# A nanobody against the strand face of FeoA

A tryptophan stands on the β-strand surface of the target, a FeoA family protein from Spirochaetaceae, with an arginine and several valines on the same face. The binder is a 114-residue nanobody, and both chains are numbered sequentially. The structures here are computed models, so every effect on binding is a prediction rather than a measurement.

Target: MCTLDRLSAGCRGVIDSLQGGNGFISRVSAIGFTPDTVVTMVSRRGRGPVLVWLRDSEVALGRGEAAKITVREVL

Starting nanobody: QVQLQESGGGLVQAGGSLRLSCAASGSYSSISEMGWYRQAPGKQREFVAISGKNGTVTAGSVKGRFTISRDNAKNTVYLQMNSLEPEDTAVYYCNVLIRGGDYWGQGTQVTVSA

This is the structural model for those sequences.
């Protein structure tokens, strides 16, 4: 288990849980960050946003946002 | 159940090209994603390229050299590998993501000699 911002580049995770306020959870869930969804870390550089692949799309998240998403690393 | 058959691996000199194929067969619902992953000795398996229904993503380390394509009618995914380097040596695995399951091929060895 780790937060999404700590998933290594090139690795796959499965979303376990979301934390934060209702507005945040509602917004990222609508994008597709929901439990049991597969996510792949595309790019993680420095302290800037992370770029992930999820549900047929590349999605950018701030590090603080990604830190609120817990994943099981499966690769 | 899904069966995956990879082909196209082998030994090639640096600068050469290979084309990998992976055909999915068996009893399954619609396929969400098909992709290629690789694992070099002593390293973790890493994604190489993924093809979803509407788009693709390719790992930065191989972008511009490797191209994924997909034939939905045949449920087959391809990886065109150009300008191969010794660092591309790995076992390449086909992966298929279906509702209810995540399926992997047996792997095909790609060896790039200097």
């Amino acid at each position: 288990m780790c937060t999404l911002d700590r998933l290594s580049a090139g690795c796959r995770g499965v979303i376990d849980s979301l934390q934060g306020g209702n507005g945040f959870i509602s917004r990222v869930s609508a994008i597709g960050f929901t439990p049991d969804t597969v996510v792949t870390m595309v790019s993680r550089r420095g302290r800037g946003p992370v770029l992930v692949w999820l549900r047929d799309s590349e999605v950018a998240l701030g590090r603080g946002e990604a830190a609120k998403i817990t994943v099981r690393e499966v690769l | 159940q899904v069966q995956l058959q990879e082909s196209g691996g082998g030994l090639v000199q640096a600068g050469g090209s290979l084309r990998l194929s992976c055909a999915a067969s068996g009893s399954y619902s619609s396929i969400s994603e098909m992709g290629w992953y690789r694992q070099a000795p002593g390293k973790q398996r890493e994604f190489v390229a993924i093809s979803g229904k509407n788009g693709t993503v390719t790992a930065g380390s191989v972008k511009g050299r490797f191209t994924i394509s997909r034939d939905n009618a045949k449920n087959t995914v391809y990886l065109q590998m150009n300008s191969l380097e010794p660092e591309d040596t790995a076992v390449y695995y086909c992966n298929v993501l279906i509702r209810g399951g995540d399926y992997w091929g047996q792997g095909t060895q790609v060896t790039v000699s200097a």

Each design makes one or two swaps in the nanobody and is compared with the baseline, the best design so far.

## CDR2 and the target's Trp53

The first design pairs S29E, at a CDR1 serine with no steady contact, with V57L, at a CDR2 valine resting on the target's Val42, Trp53 and Glu58. The pair is predicted to destabilize the complex. No reliable pose emerges, so the cause remains open.

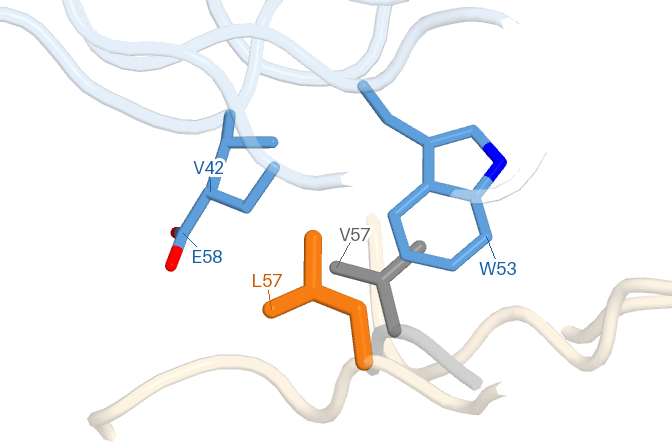
V57L beside the target's Val42, Trp53 and Glu58, with the old side chain gray, the new one orange and target residues blue. Here and below, any dashes link polar atoms that lie close in one sampled model; the discussion ignores those that don't recur across predictions.

G55S adds a hydroxyl where glycine only grazes the target's Trp53 and Asp56. Predicted binding is essentially unchanged, and the baseline stays. The serine hydrogen-bonds to both backbone and side chain of Asp56, but such bonds may do little more than replace those made with water.

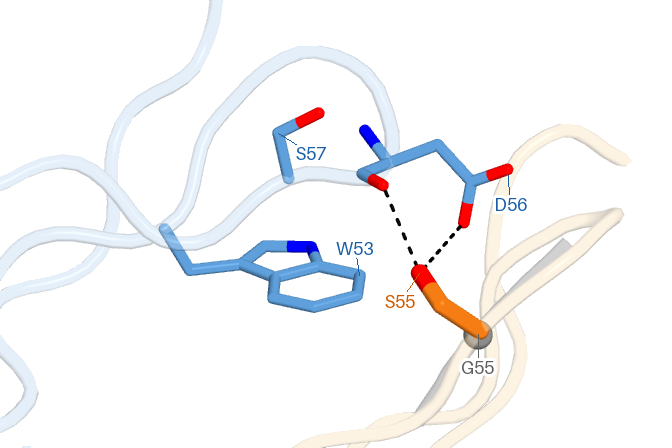
G55S with the target's Trp53, Asp56 and Ser57.

I50M replaces an isoleucine lying against the target's Thr40 and Trp53, while G55P changes that lightly touching glycine. Together they are predicted to diminish binding. The pose is uncertain; methionine may fit less snugly, or proline may restrict the loop.

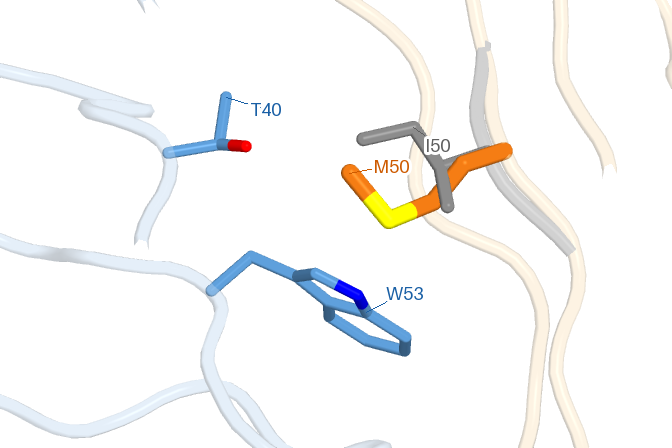
I50M near the target's Thr40 and Trp53.

## The face from Arg12 to Asp56

In CDR3, Asn95 hydrogen-bonds to the target's Arg12 and Leu97 leans on its Val38. Swapping both, as N95W and L97M, is predicted to destabilize the complex. The model gives no dependable placement, though a bulky indole could plausibly crowd the arginine.

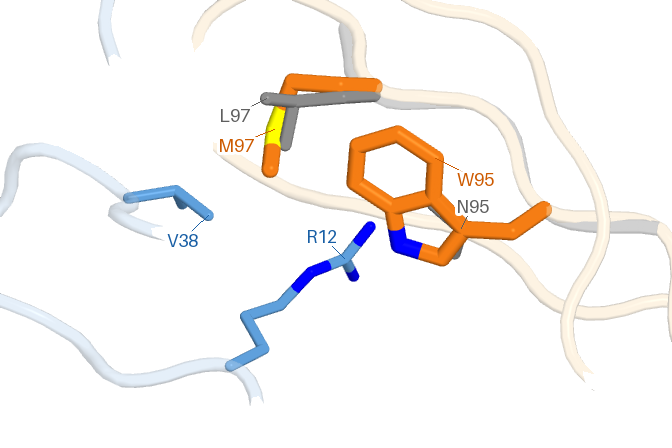
N95W and L97M near the target's Arg12 and Val38.

E33D shortens a CDR1 glutamate that hydrogen-bonds to the target's Trp53, and V57Y enlarges the valine on its Val42, Trp53 and Glu58. This design is predicted to boost binding and becomes the baseline. Tyr57 keeps the valine's partners and also reaches the target's Leu51. Asp33 forms a salt bridge with the target's Arg12, although it lies near the like charge of Asp56. The nanobody's Tyr37 shifts from Arg12 to the target's Gly10. Wider nonpolar cover and charge pairing could both contribute.

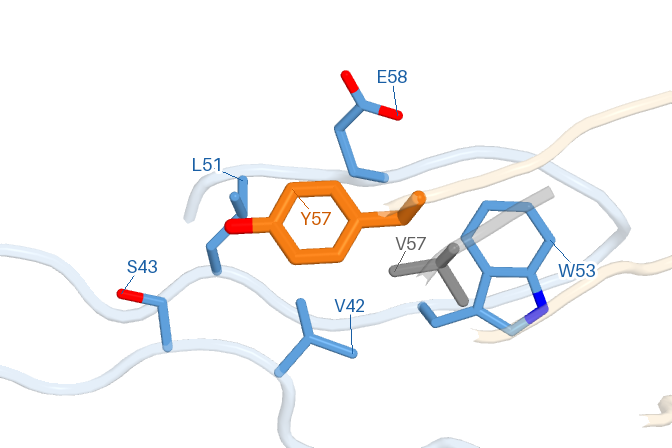
V57Y among the target's Val42, Leu51, Trp53 and Glu58.

G52L alters a CDR2 glycine that brushes the target's Trp53 and Asp56, and D102T removes a CDR3 salt bridge to its Arg12. A large loss of binding is predicted. Without a trustworthy pose, crowding in CDR2 cannot be told apart from the effect of threonine.

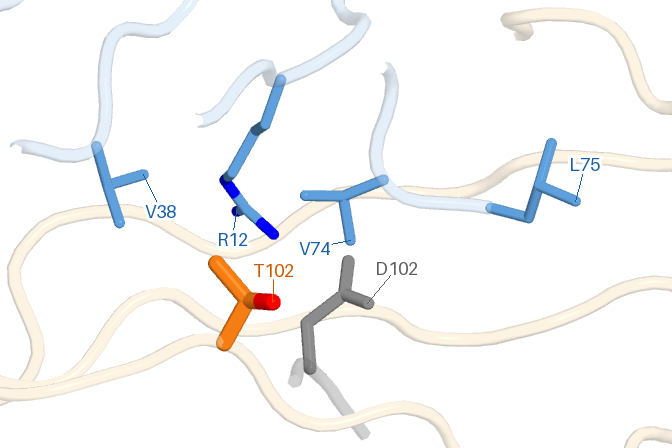
D102T with the target's Arg12, Val38, Val74 and Leu75.

D33F replaces the aspartate paired with the target's Arg12, and N54Y an asparagine with a backbone hydrogen bond to its Asp56. The combination is predicted to destabilize the complex severely. No clear pose results, but phenylalanine cannot form the salt bridge, and either ring may be too large.

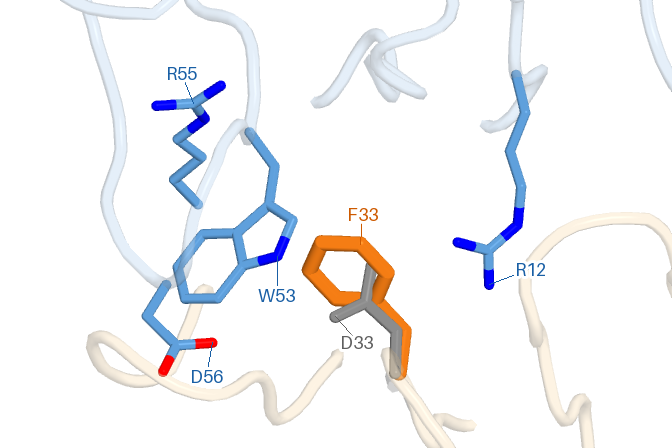
D33F near the target's Arg12, Trp53 and Asp56.

G55S returns with T56S, which trims a threonine only skimming the target's Trp53 and Glu58. The complex is predicted to be about as stable as the baseline, and neither swap is kept. Ser55 bonds to the target's Asp56 and lies against Trp53, the nanobody's Asn54 gains a bond to Asp56, and Ser56 stays peripheral. Again, extra polar contacts here seem to count for little.

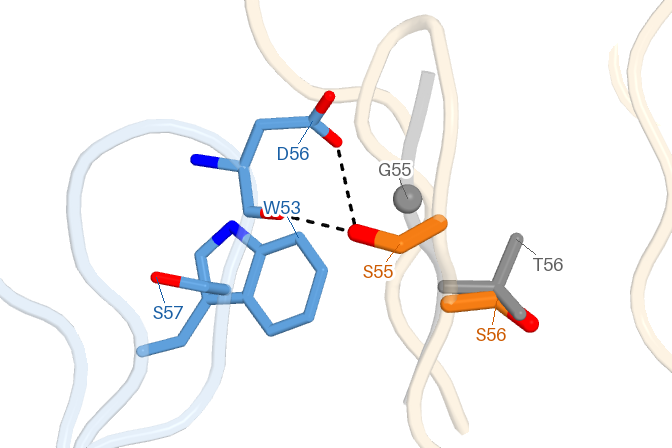
G55S and T56S with the target's Trp53, Asp56 and Ser57.

## The valine patch and the Asp56 loop

G100T gives a side chain to a CDR3 glycine with no lasting target contact. The swap is predicted to stabilize the complex and is carried forward. Thr100 settles on the target's Val14 and Val38, and the nanobody's Asp102 now meets its Val74. Threonine's methyl group probably suits this nonpolar patch, and its branching may steady the loop.

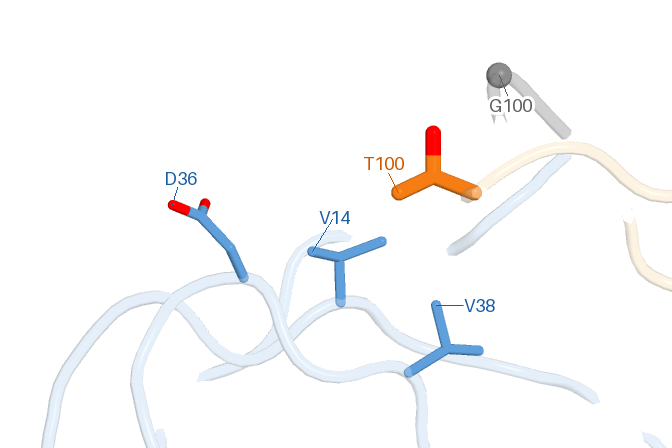
G100T beside the target's Val14, Asp36 and Val38.

T100N changes that valine-facing threonine, while G55P again replaces the glycine near the target's Trp53 and Asp56. Predicted binding diminishes sharply, and the pose is unresolved. Asparagine is a polar partner for valines, but proline appears in an earlier loss too, so either may be responsible.

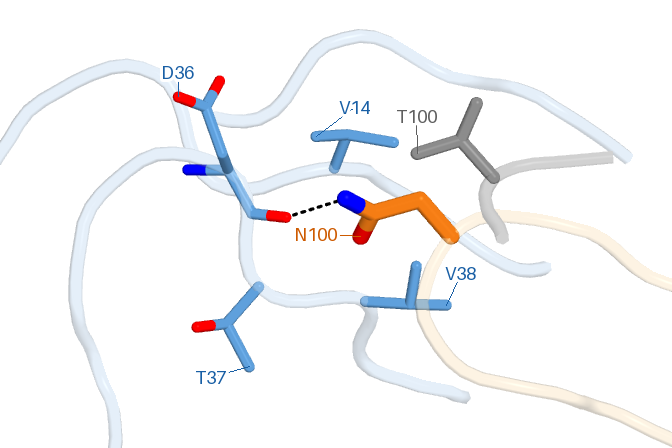
T100N near the target's Val14, Asp36 and Val38.

G52Y, made alone, puts a ring where glycine lightly touches the target's Trp53 and Asp56. It is predicted to destabilize the complex greatly. No convincing pose is found. Along with the leucine design, this suggests that the position has little room or needs a backbone shape that glycine allows.

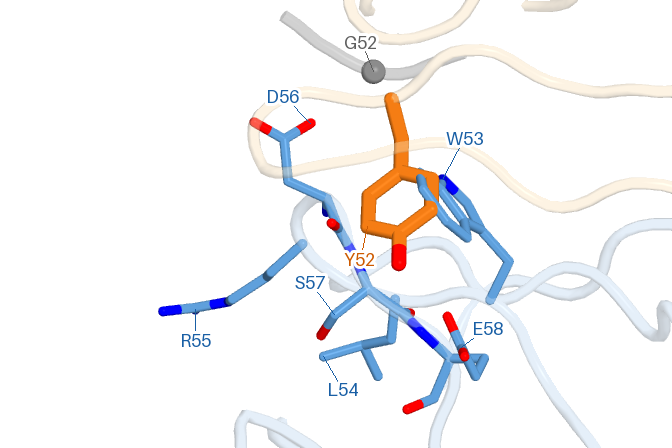
G52Y near the target's strand and loop from Trp53 to Glu58.

G55S now accompanies R99G, which removes a CDR3 arginine; both old residues make only glancing contacts, the glycine with the target's Trp53 and Asp56, the arginine with its Val38. The pair is predicted to boost binding and forms the new baseline. Ser55 rests on Trp53 and bonds to Asp56, as does Asn54, while Asp33 no longer lies close to that target aspartate. Gly99 hardly touches the target. Serine's earlier neutrality hints that R99G matters, perhaps by relaxing CDR3, but it is not tested alone and the contacts do not explain the gain.

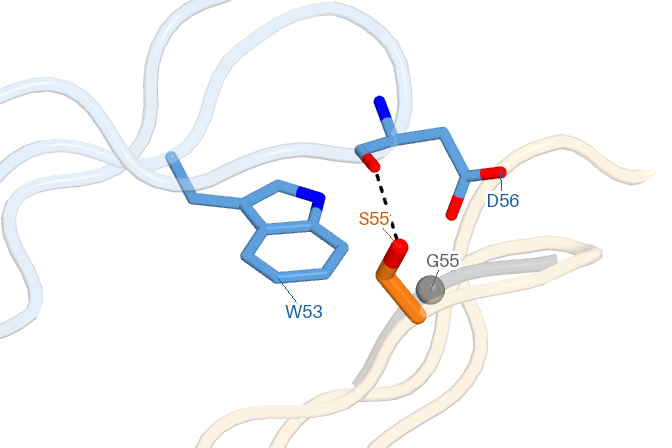
G55S against the target's Trp53 and Asp56.

## The target's C-terminus and the polar contacts

D102Q neutralizes the aspartate that pairs with the target's Arg12 and touches its Val74. The prediction is a more stable complex, and the swap joins the baseline. Gln102 lies against both residues, hydrogen-bonds to Arg12, and reaches the backbone of the target's Val74 and Leu75. Its longer reach and an amide that both donates and accepts bonds apparently outweigh the lost charge.

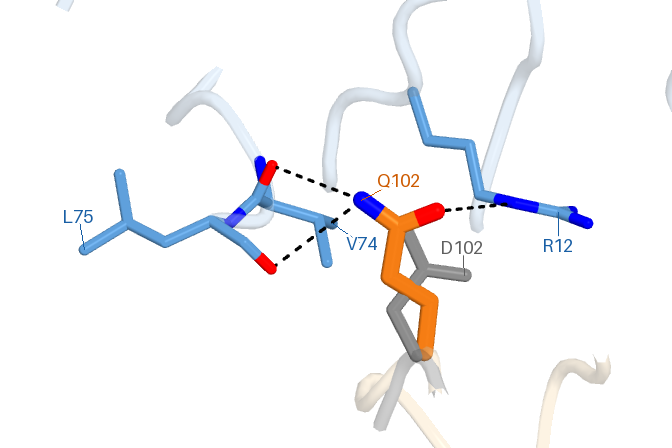
D102Q with the target's Arg12, Val74 and Leu75.

S55R lengthens the serine bonded to the target's Asp56. No appreciable change in binding is predicted, so serine stays. Arginine retains a backbone bond to Asp56 and adds a bond to the target's Ser57, but forms no salt bridge, apparently trading one modest contact for another.

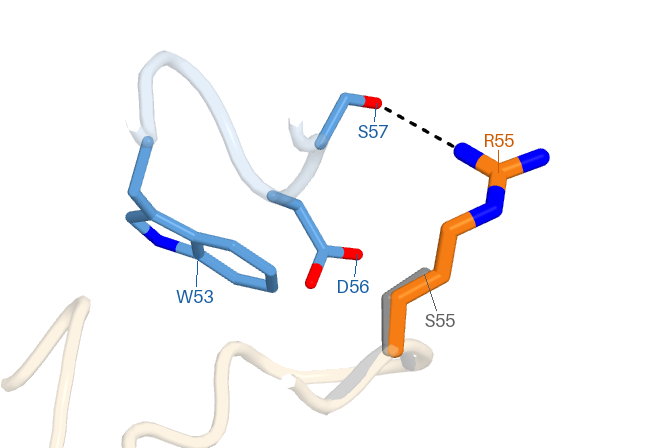
S55R beside the target's Trp53, Asp56 and Ser57.

N95K replaces the asparagine bonded to the target's Arg12, and L97M the leucine on its Arg12 and Val38. This design is predicted to diminish binding steeply. The pose is too uncertain to read. Lysine could repel the arginine, although methionine is common to both losses involving position 95.

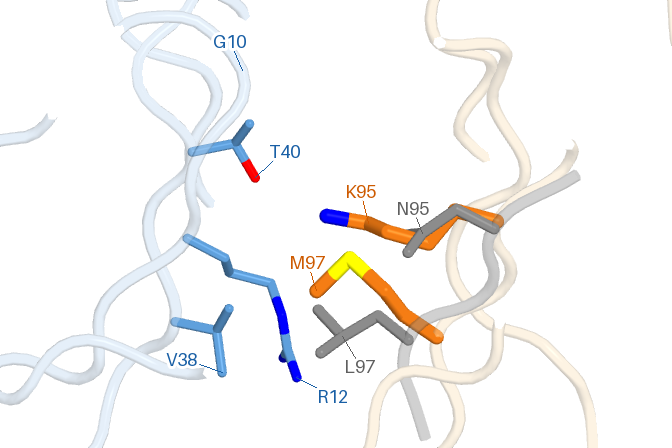
N95K and L97M near the target's Gly10, Arg12, Val38 and Thr40.

L97R changes the same leucine, while T100S takes a methyl from the threonine on the target's Val14 and Val38. The swaps are predicted to destabilize the complex. Arg97 keeps the leucine's partners but brings positive charge close to the target's Arg12, and Ser100 only skims the valines. Repulsion and poorer packing are both plausible causes.

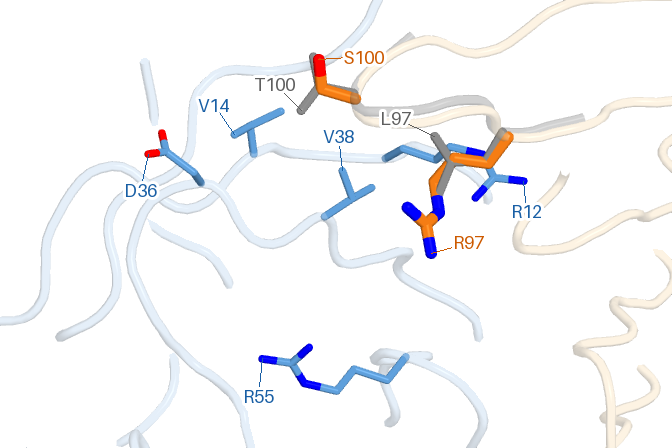
L97R and T100S with the target's Arg12, Val14 and Val38.

N54T replaces an asparagine bonded to the target's Asp56, and T56S the threonine grazing its Trp53 and Glu58. Predicted binding holds level, and the baseline stands. Thr54 preserves both hydrogen bonds and Ser56 remains marginal, suggesting that small polar residues can substitute here.

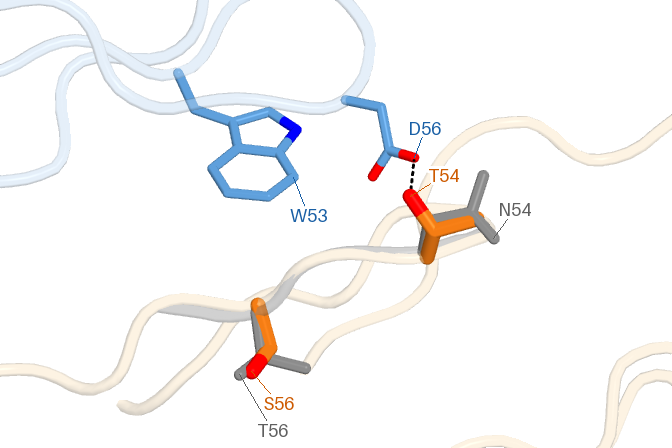
N54T and T56S near the target's Trp53 and Asp56.

## The whole interface

The best design carries E33D, G55S, V57Y, R99G, G100T and D102Q. It is predicted to bind far better than the starting nanobody, with a confidently modeled interface.

Final nanobody: QVQLQESGGGLVQAGGSLRLSCAASGSYSSISDMGWYRQAPGKQREFVAISGKNSTYTAGSVKGRFTISRDNAKNTVYLQMNSLEPEDTAVYYCNVLIGTGQYWGQGTQVTVSA

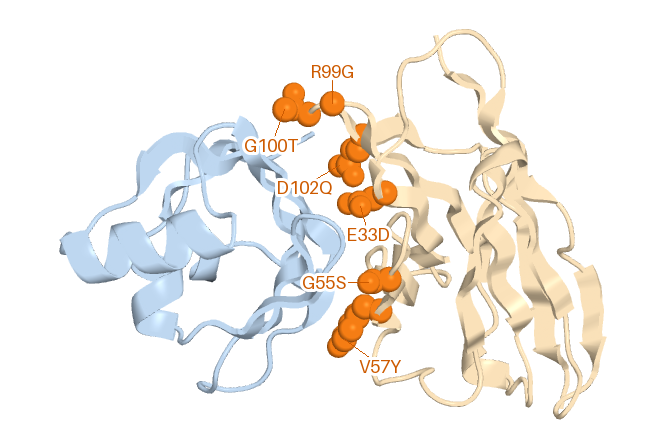
The final complex, with the target pale blue, the nanobody pale orange and the changed side chains as orange spheres.

The predictions favor a binder that surrounds the target's Arg12 with hydrogen-bond acceptors: Asp33, Asn95 and Gln102, the last also reaching the target's C-terminal backbone. They favor nonpolar cover on either side, with the nanobody's Phe47, Ile50 and Tyr57 over the target's Val42, Leu51 and Trp53, and its Leu97 and Thr100 over the patch formed by Val14 and Val38. At the target's Asp56 loop, backbone bonds and small polar residues at binder positions 54 and 55 appear sufficient.

The clearest thing to avoid is bulk at binder position 52, where glycine is favored. Proline at 55, aromatic rings at 33, 54 or 95, positive charge at 95 or 97, and methionine at 50 or 97 are also suspect, though each is seen only alongside another swap.